# Nanobody substitutions on the Trp-bearing face of a lipolytic enzyme

A single tryptophan stands out on this face of the target, a broad aromatic side chain in a loop, next to a glycine. Around it lie leucines and an isoleucine, with a few charged residues at the edges. The target is a lipolytic enzyme from Acidaminococcus, and the binder is a nanobody. Every structure and every binding outcome below was computed; none was measured.

Target sequence: MKIVFVGDSLVSCTNVALAATWPEIAAKKLGFTAVNHAAGGRLTILMRGMFCSDALAEAPDGVFIQCGINDVLLDEPLEKMKENICVTLDTAKEGGIPLIMLGSPILARPESTEKGWQLPSEFAKHDAALKAYRQFLKQEAARRDLPFFDMEAVFEAIQEKASENLLVDGIHPNEKGYAALADAFVDFFRPLMGDRV

Starting nanobody sequence: QVQLQESGGGLVQPGGSLRLSCAASGDNILIVDMGWYRQAPGHQRELVAVKRGVGPAKYTESVKGRFTISRDNARKMVYLQMNSLKPEDTAVYYCNAKIVDRDDEDVELEDYWGQGTQVTVSS

The two are predicted to dock like this:
């Protein structure tokens, strides 16, 4: 079973080595092949534009799509982001990918302003935009009857149990955070594997 | 065709301030990466400030704490705020940006350069 992953740094896990990325950890635990074409800083317009080469050309059994935090931090209008997501999902369906999965971003925390990802004055508007975008993703997945991996909800639960801050910069998980995300994805994905399709 | 045009250069006294502006042309574009470079007579062009995507800005050591790079994507503008100017800051300043044209079918980051604006700090 081959699963393609597309999106931004929350999927590529750009801040860690390949073996410590949550898609690779989950692939090892469940025995599937992860092909990760996500990239740090990726925008939804670029993900959309590269989708045929990154996903369809792989002829995968499934695709996982998560992108948008960089768009919000660059003040990209929510309507442009929504359009890019919907076109990407349409392309995956029309391209015949049997399993299409959608994820939310992990929301940026206030520490991101101290680390230079956004200005303190921008936080409130970006936070509101990320929350609205997450709700759109949840609603769009439900409308299309797609499995939805709510990475923010999962991360909140992981962080509540941890004694340490699992974000290195208010945006990106550390290795412990990615390992816990992988466990959550294992639980999310196991019922979706072959014997149910 | 996307073009960058700098403005805001000029003559200023030591300790003064200038704000350089860089306007990007094009109807449906997004400025993603931005940078400012400078070239003094007899020297090669050098990095002043760069900001890749949403990540933290990076500055050459001689301008840290004095210069600030920023953008306004709604207005398609890139800025360099220059404070506490010194004679050594005298140069032609060039805007650089990587831009996505949303109307381009082969969407990718394209690299663009302005023509330059002169900054002169009197001694």
């Amino acid at each position: 079973m081959k699963i393609v992953f597309v999106g931004d740094s929350l999927v590529s896990c750009t801040n860690v080595a390949l073996a410590a990325t949550w898609p690779e950890i989950a692939a090892k635990k469940l025995g599937f092949t992860a092909v990760n074409h996500a990239a740090g800083g990726r925008l939804t317009i670029l993900m959309r534009g590269m989708f045929c080469s990154d996903a369809l050309a792989e002829a995968p059994d499934g695709v996982f799509i998560q992108c948008g935090i960089n768009d919000v931090l660059l003040d990209e209008p929510l309507e442009k982001m929504k359009e890019n997501i919907c076109v990407t999902l349409d392309t995956a369906k029309e391209g015949g990918i049997p399993l299409i999965m959608l994820g939310s971003p992990i929301l940026a925390r206030p520490e991101s302003t101290e680390k230079g990802w956004q200005l303190p004055s921008e936080f409130a508007k970006h936070d509101a935009a990320l929350k609205a975008y997450r709700q759109f993703l949840k609603q769009e997945a439900a409308r299309r009857d797609l499995p939805f991996f709510d990475m923010e909800a999962v991360f909140e639960a992981i962080q509540e149990k941890a004694s340490e801050n699992l974000l290195v910069d208010g945006i990106h998980p550390n290795e412990k955070g990615y390992a816990a995300l992988a466990d959550a994805f294992v639980d999310f994905f196991r019922p979706l594997m072959g014997d149910r399709v | 065709q996307v073009q960058l045009q700098e403005s805001g250069g000029g003559l200023v006294q030591p300790g003064g301030s200038l704000r350089l502006s860089c306007a990007a042309s094009g109807d449906n574009i997004l400025i993603v990466d931005m940078g400012w470079y400078r070239q003094a007579p007899g020297h090669q062009r050098e990095l002043v400030a760069v900001k890749r995507g949403v990540g933290p800005a990076k500055y050459t050591e001689s301008v840290k704490g004095r210069f600030t790079i920023s953008r306004d994507n709604a207005r398609k503008m890139v800025y360099l705020q220059m404070n506490s100017l010194k004679p050594e800051d005298t140069a032609v300043y060039y805007c650089n940006a990587k831009i996505v044209d949303r109307d381009d079918e082969d969407v990718e980051l394209e690299d663009y350069w302005g023509q330059g604006t002169q900054v002169t700090v009197s001694s």

Residues are numbered sequentially along each chain, not by an antibody scheme. The tryptophan is target Trp117, and its neighbor is Gly116.

In the starting model, all three binder loops (CDRs) reached the target. In CDR1, Val32 met target Leu43. In CDR2, Val54 lay against Leu73, Leu74 and Trp117, while Pro56 covered Gly116. In CDR3, Val100 and Val107 contacted Ile45, Val100 also reached Leu46, and Arg102 formed a salt bridge with Glu76. From the framework, the side chain of Asn73 hydrogen-bonded to the backbone of target Leu74. This was the first working design.

## 1. p.Leu30Phe with p.Leu109Glu

This variant paired p.Leu30Phe in CDR1 with p.Leu109Glu in CDR3. Together they were predicted to weaken binding greatly. Leu30 had only grazed target Leu43 and Glu76, whereas Phe30 rested firmly on both and on Leu74. Leu109 had no steady partner; Glu109 lay against Leu46. One possible reason is that a charged side chain suits apolar Leu46 poorly, but the pair was not separated. The working design stayed unchanged.

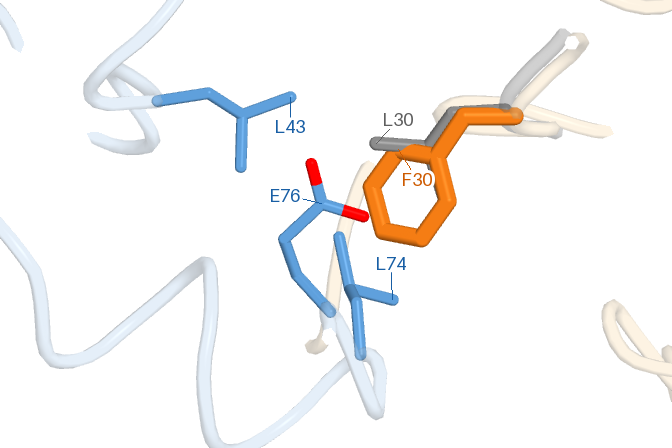
Close-up of p.Leu30Phe near target Leu43, Leu74 and Glu76, with the old side chain gray, the new one orange and the target's residues blue. Here and below, any dashes link polar atoms that lie close in one sampled model; the text follows the consensus of the predictions, so the two can differ.

## 2. p.Leu30Tyr with p.Val107Phe

Two aromatic residues entered here, p.Leu30Tyr in CDR1 and p.Val107Phe in CDR3. The modelled interaction got much weaker. Before the change, Leu30 brushed Leu43 and Glu76, and Val107 sat against Ile45. Afterwards, neither new side chain could be placed reliably, so its contacts cannot be read. The added bulk may have been hard to accommodate, though the model does not show which residue mattered. Neither substitution was carried forward.

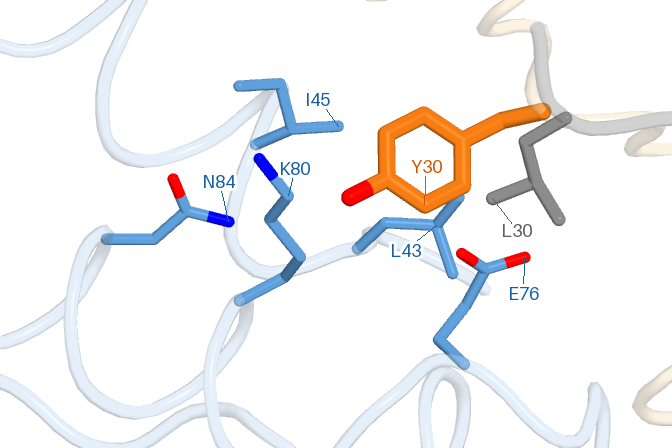
Close-up of p.Leu30Tyr, with target Leu43, Ile45, Glu76, Lys80 and Asn84 drawn.

## 3. p.Leu30Met with p.Val107Pro

The same two positions were changed to p.Leu30Met and p.Val107Pro. This pair was predicted to improve binding, and it became the working design. Met30 replaced a glancing touch with firm contact to target Leu43, Leu74 and Glu76. Pro107 kept Val107's contact with Ile45. A long, flexible, apolar side chain plausibly suits the two leucines, but Phe30 had reached the same residues in a weaker pair. The contacts therefore cannot divide the credit between Met30 and Pro107.

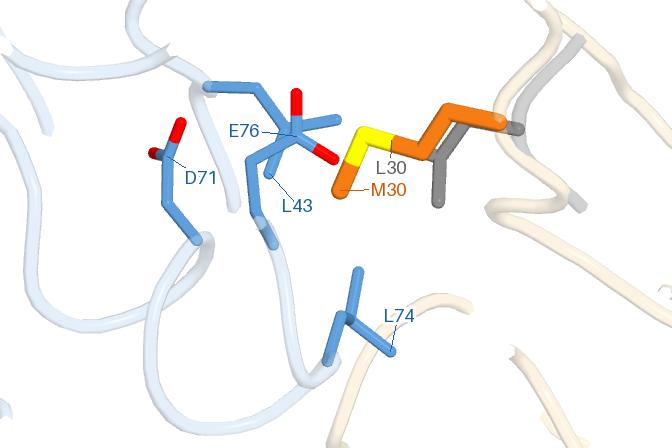
Close-up of p.Leu30Met, with target Leu43, Asp71, Leu74 and Glu76 drawn.

## 4. p.Val54Leu with p.Gly55Thr

Neighboring CDR2 residues were replaced by p.Val54Leu and p.Gly55Thr. The combination was predicted to impair binding. In the working design, Val54 touched target Asn70, Leu73, Leu74 and Trp117, and Leu54 touched all four as well. Gly55 had lightly met Trp117; Thr55 held no steady contact. Thr55's extra size and polarity may have fitted poorly beside the tryptophan, although Leu54 could also have contributed. The working design was kept.

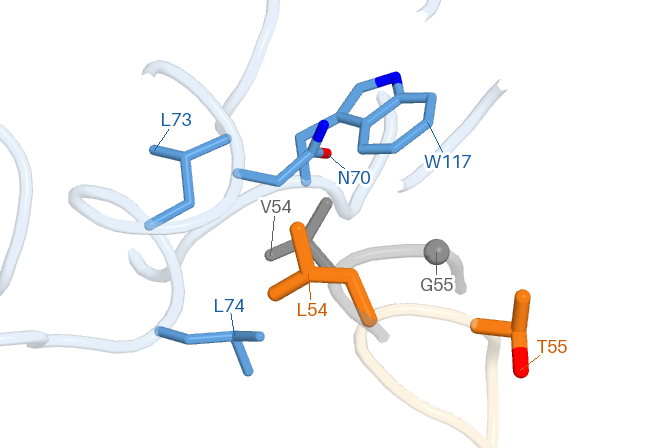
Close-up of p.Val54Leu and p.Gly55Thr, with target Asn70, Leu73, Leu74 and Trp117 drawn.

## 5. p.Val54Ile with p.Leu109Trp

Here p.Val54Ile in CDR2 was combined with p.Leu109Trp in CDR3. The double substitution was predicted to destabilize the complex severely. Ile54 preserved all of Val54's contacts and added target Gly41. Trp109 met Leu46 only lightly, just as Leu109 had, and binder Asn73 gained a hydrogen bond to Asp75. On contacts alone this looks like a small gain, so they do not explain the prediction. Both changes were set aside.

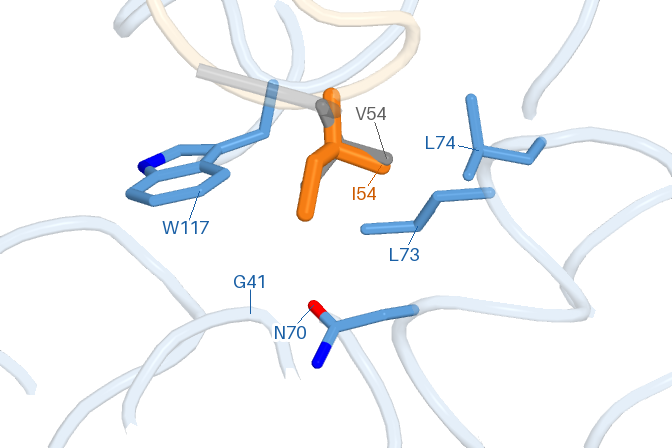
Close-up of p.Val54Ile, with target Gly41, Asn70, Leu73, Leu74 and Trp117 drawn.

## 6. p.Val32Leu with p.Leu109Tyr

This variant carried p.Val32Leu in CDR1 and p.Leu109Tyr in CDR3. It was predicted to diminish binding by a large margin. Val32 had rested on target Leu43, and Leu109 had skimmed Leu46. The model was unsure where either replacement side chain lay, so no new contact can be trusted. Both replacements are larger, which may have disturbed the fit, but their effects remain entangled. The working design did not change.

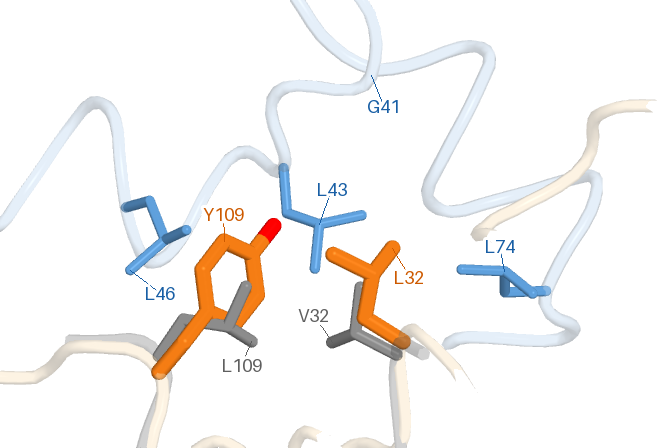
Close-up of p.Val32Leu and p.Leu109Tyr, with target Gly41, Leu43, Leu46 and Leu74 drawn.

## 7. p.Ile31Leu with p.Gly55Ala

Two small apolar changes were made, p.Ile31Leu in CDR1 and p.Gly55Ala in CDR2. Together they were predicted to strengthen binding, and both entered the working design. Leu31 gained a faint touch on target Leu74, where Ile31 had no steady partner. Ala55 turned Gly55's light contact with Trp117 into a firm one. Elsewhere, Pro56 now met Gly116 and Trp117, and Asn73 hydrogen-bonded to Asp75. Ala55's methyl group may add apolar contact with the tryptophan, but Leu31 was not tested separately.

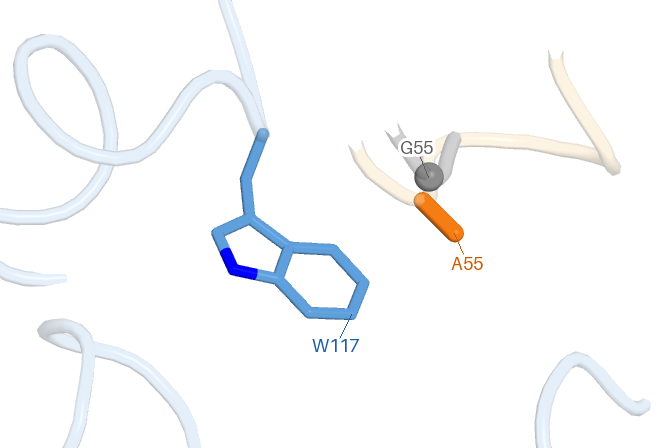
Close-up of p.Gly55Ala beside target Trp117.

## 8. p.Gly53Asp

A single CDR2 substitution, p.Gly53Asp, was tested. The modelled interaction became far weaker. Gly53 had lightly touched target Leu74; Asp53 lightly touched Gly41, Asn70 and Leu74. More residues were reached, but none firmly. A likely reason is that a negative charge gains little from these uncharged neighbors. Gly53 was retained.

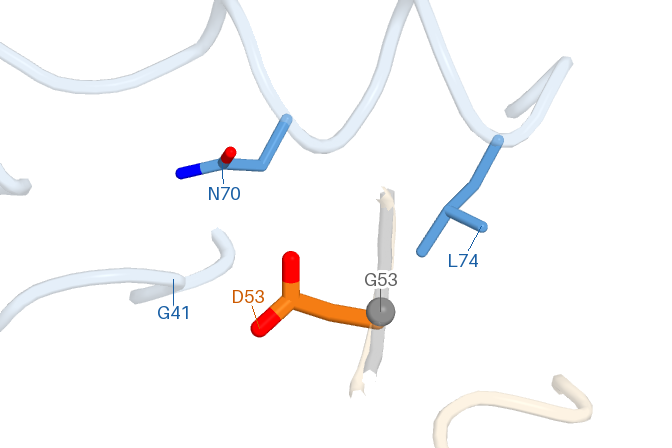
Close-up of p.Gly53Asp, with target Gly41, Asn70 and Leu74 drawn.

## 9. p.Pro56Met

At the end of the CDR2 contact patch, p.Pro56Met was introduced alone. It was predicted to weaken binding severely. Pro56 had covered target Gly116 and Trp117, while Met56 only grazed Gly116. Binder Asn73 also lost its hydrogen bonds to the Leu74 backbone and to Asp75. Although methionine is apolar, its longer, more flexible side chain may not replace proline's compact shape here. Pro56 stayed in place.

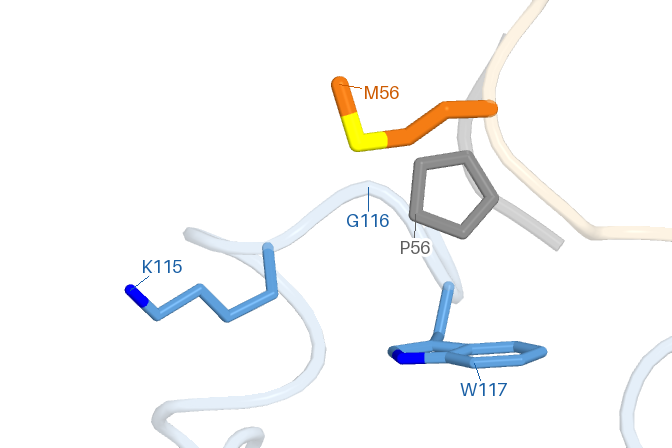
Close-up of p.Pro56Met, with target Lys115, Gly116 and Trp117 drawn.

## 10. p.Asn28Gln with p.Pro56Tyr

This variant joined p.Asn28Gln in CDR1 to p.Pro56Tyr in CDR2. It was predicted to impair binding heavily. Gln28 kept Asn28's faint touch on target Lys80. Tyr56 held none of Pro56's steady contacts with Gly116 and Trp117. Both Asn73 hydrogen bonds disappeared, as did the contact between Leu109 and Leu46. Loss of the compact proline is a plausible cause, though the Gln28 change came with it. The working design remained as before.

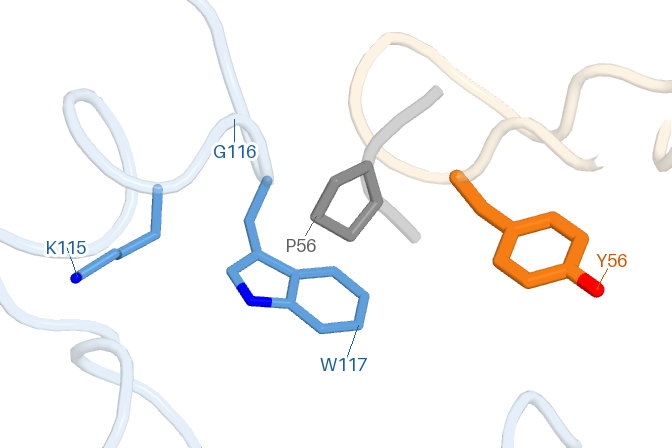
Close-up of p.Pro56Tyr, with target Lys115, Gly116 and Trp117 drawn.

## 11. p.Val54Ile with p.Val100Ser

The p.Val54Ile substitution in CDR2 returned, now beside p.Val100Ser in CDR3. The pair was predicted to destabilize the complex strongly. Ile54 again matched Val54's contacts with target Asn70, Leu73, Leu74 and Trp117. Val100 had sat firmly against Ile45, which Ser100 barely reached, and Pro107 lost Ile45 too. Arg102 gained contact with Glu76. Serine's small, polar side chain probably offers Ile45 less than valine does, but Ile54 cannot be excluded as a contributor. Neither change was kept.

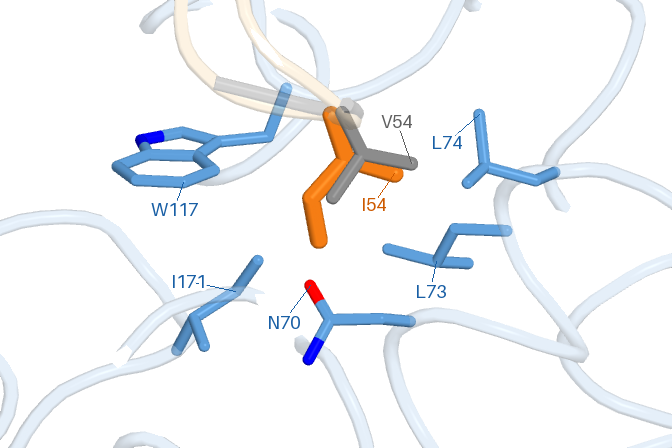
Close-up of p.Val54Ile, with target Asn70, Leu73, Leu74, Trp117 and Ile171 drawn.

## 12. p.Leu31His

In CDR1, p.Leu31His was made on its own. It was predicted to diminish binding. His31 touched target Leu74 as faintly as Leu31 had, so the contacts show no clear cause. Histidine's greater polarity may be less suited to a leucine neighbor. Leu31 was kept.

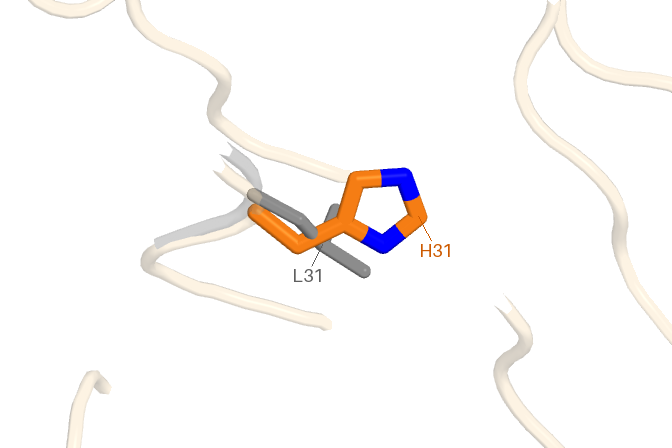
Close-up of p.Leu31His, with no target residue close enough to be drawn.

## 13. p.Val54Thr with p.Leu109Phe

CDR2 received p.Val54Thr, and CDR3 received p.Leu109Phe. The modelled interaction weakened greatly. Thr54 retained contact with target Asn70, Leu73, Leu74 and Trp117, and added a hydrogen bond to Asn70. Phe109 stayed against Leu46, which Pro107 now met as well. Nothing visible was lost, so the contacts leave this result unexplained. The working design kept Val54 and Leu109.

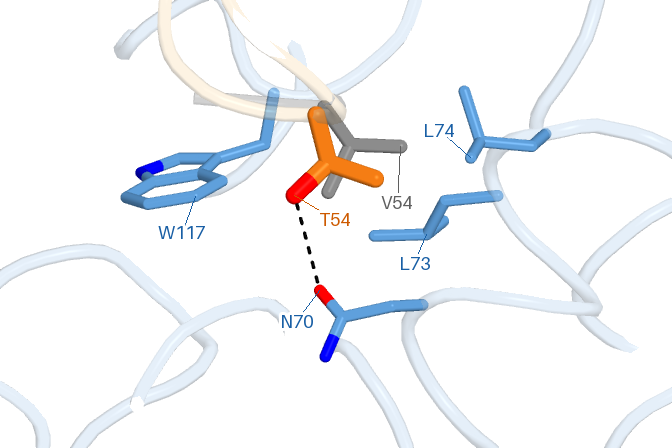
Close-up of p.Val54Thr, with target Asn70, Leu73, Leu74 and Trp117 drawn.

## 14. p.Pro107Glu

CDR3 was changed at one position, p.Pro107Glu. This was predicted to weaken binding by a large margin. Pro107 had rested on target Ile45 and Gly49. Glu107 kept Ile45, lost Gly49 and formed a salt bridge with target Arg48, while Asn73 lost its hydrogen bond to Asp75. The new ion pair apparently did not repay the cost of placing a charge beside apolar Ile45. Pro107 was retained.

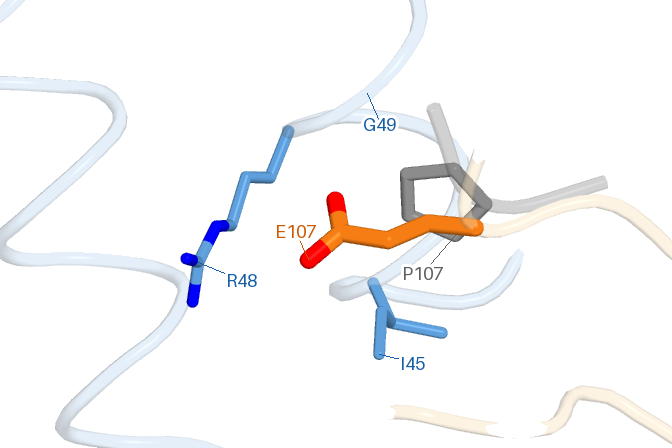
Close-up of p.Pro107Glu, with target Ile45, Arg48 and Gly49 drawn.

## 15. p.Val54Pro

Position 54 in CDR2 was altered alone, by p.Val54Pro. The substitution was predicted to boost binding, and it joined the working design. Pro54 met the same target residues as Val54: Asn70, Leu73, Leu74 and Trp117. The contacts therefore do not explain the gain. Proline's rigidity may help hold the loop in a suitable shape, something leucine, isoleucine and threonine would not provide.

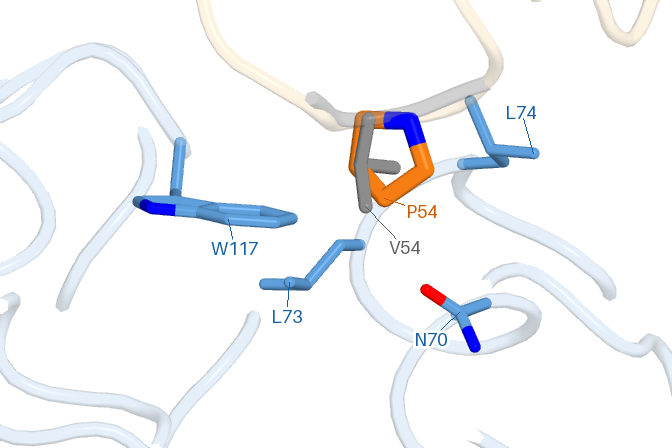
Close-up of p.Val54Pro, with target Asn70, Leu73, Leu74 and Trp117 drawn.

## 16. p.Pro56Arg

Another single CDR2 substitution, p.Pro56Arg, was placed in the working design. It was predicted to destabilize the complex severely. Arg56 still lay on target Gly116 but no longer held Trp117, which Pro56 had covered. Met56 and Tyr56 had also given up steady contact with the tryptophan, so that loss is a plausible common cause. Pro56 was kept.

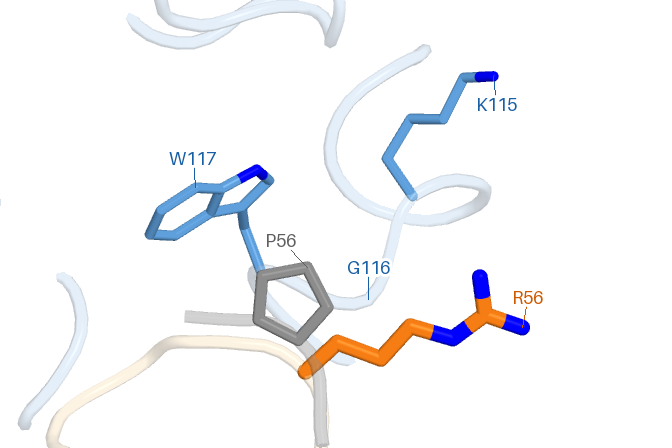
Close-up of p.Pro56Arg, with target Lys115, Gly116 and Trp117 drawn.

## The overall best design

The best design was the working design from variant 15. It differs from the start by p.Leu30Met, p.Ile31Leu, p.Val54Pro, p.Gly55Ala and p.Val107Pro, and its binding is predicted to be far stronger.

Best nanobody sequence: QVQLQESGGGLVQPGGSLRLSCAASGDNIMLVDMGWYRQAPGHQRELVAVKRGPAPAKYTESVKGRFTISRDNARKMVYLQMNSLKPEDTAVYYCNAKIVDRDDEDPELEDYWGQGTQVTVSS

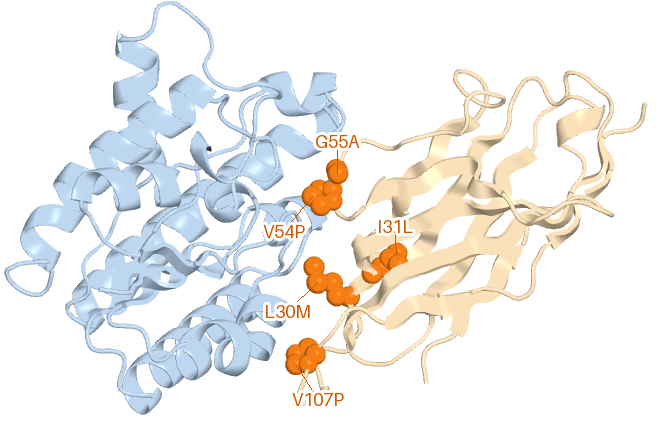
The whole final complex, with the target pale blue, the binder pale orange and the side chains that differ from the start shown as orange spheres.

## What this target wants from a binder

The predictions favor a compact, apolar CDR2 against target Trp117. Position 56 gives the firmest lesson: proline covers Gly116 and Trp117, and methionine, tyrosine and arginine all scored far worse, tyrosine alongside another change. Proline is also favored at 54, where its benefit was isolated. Alanine looks suitable at 55, though it arrived with Leu31. Position 53 is best left as glycine rather than given a negative charge.

In CDR1, the predictions favor methionine at 30, over Leu43 and Leu74, and leucine rather than histidine at 31. The credit for Met30 is shared with Pro107. Val32 covers Leu43 and is worth keeping, although its only replacement was tested with a second change.

In CDR3, small apolar side chains suit Ile45: valine at 100 and proline at 107. Glutamate at 107 is best avoided even though it finds Arg48. Leu109 rests on Leu46, and none of its replacements (glutamate, tryptophan, tyrosine or phenylalanine) appeared in an improved variant, but each came with a partner.

Polar groups appear most useful at the rim. Arg102 pairs with Glu76, and Asn73 hydrogen-bonds to the Leu74 backbone and to Asp75; neither was itself substituted, so their importance is inferred. The broader caution is that more contacts did not guarantee a better prediction: several variants kept or gained them and still fared much worse.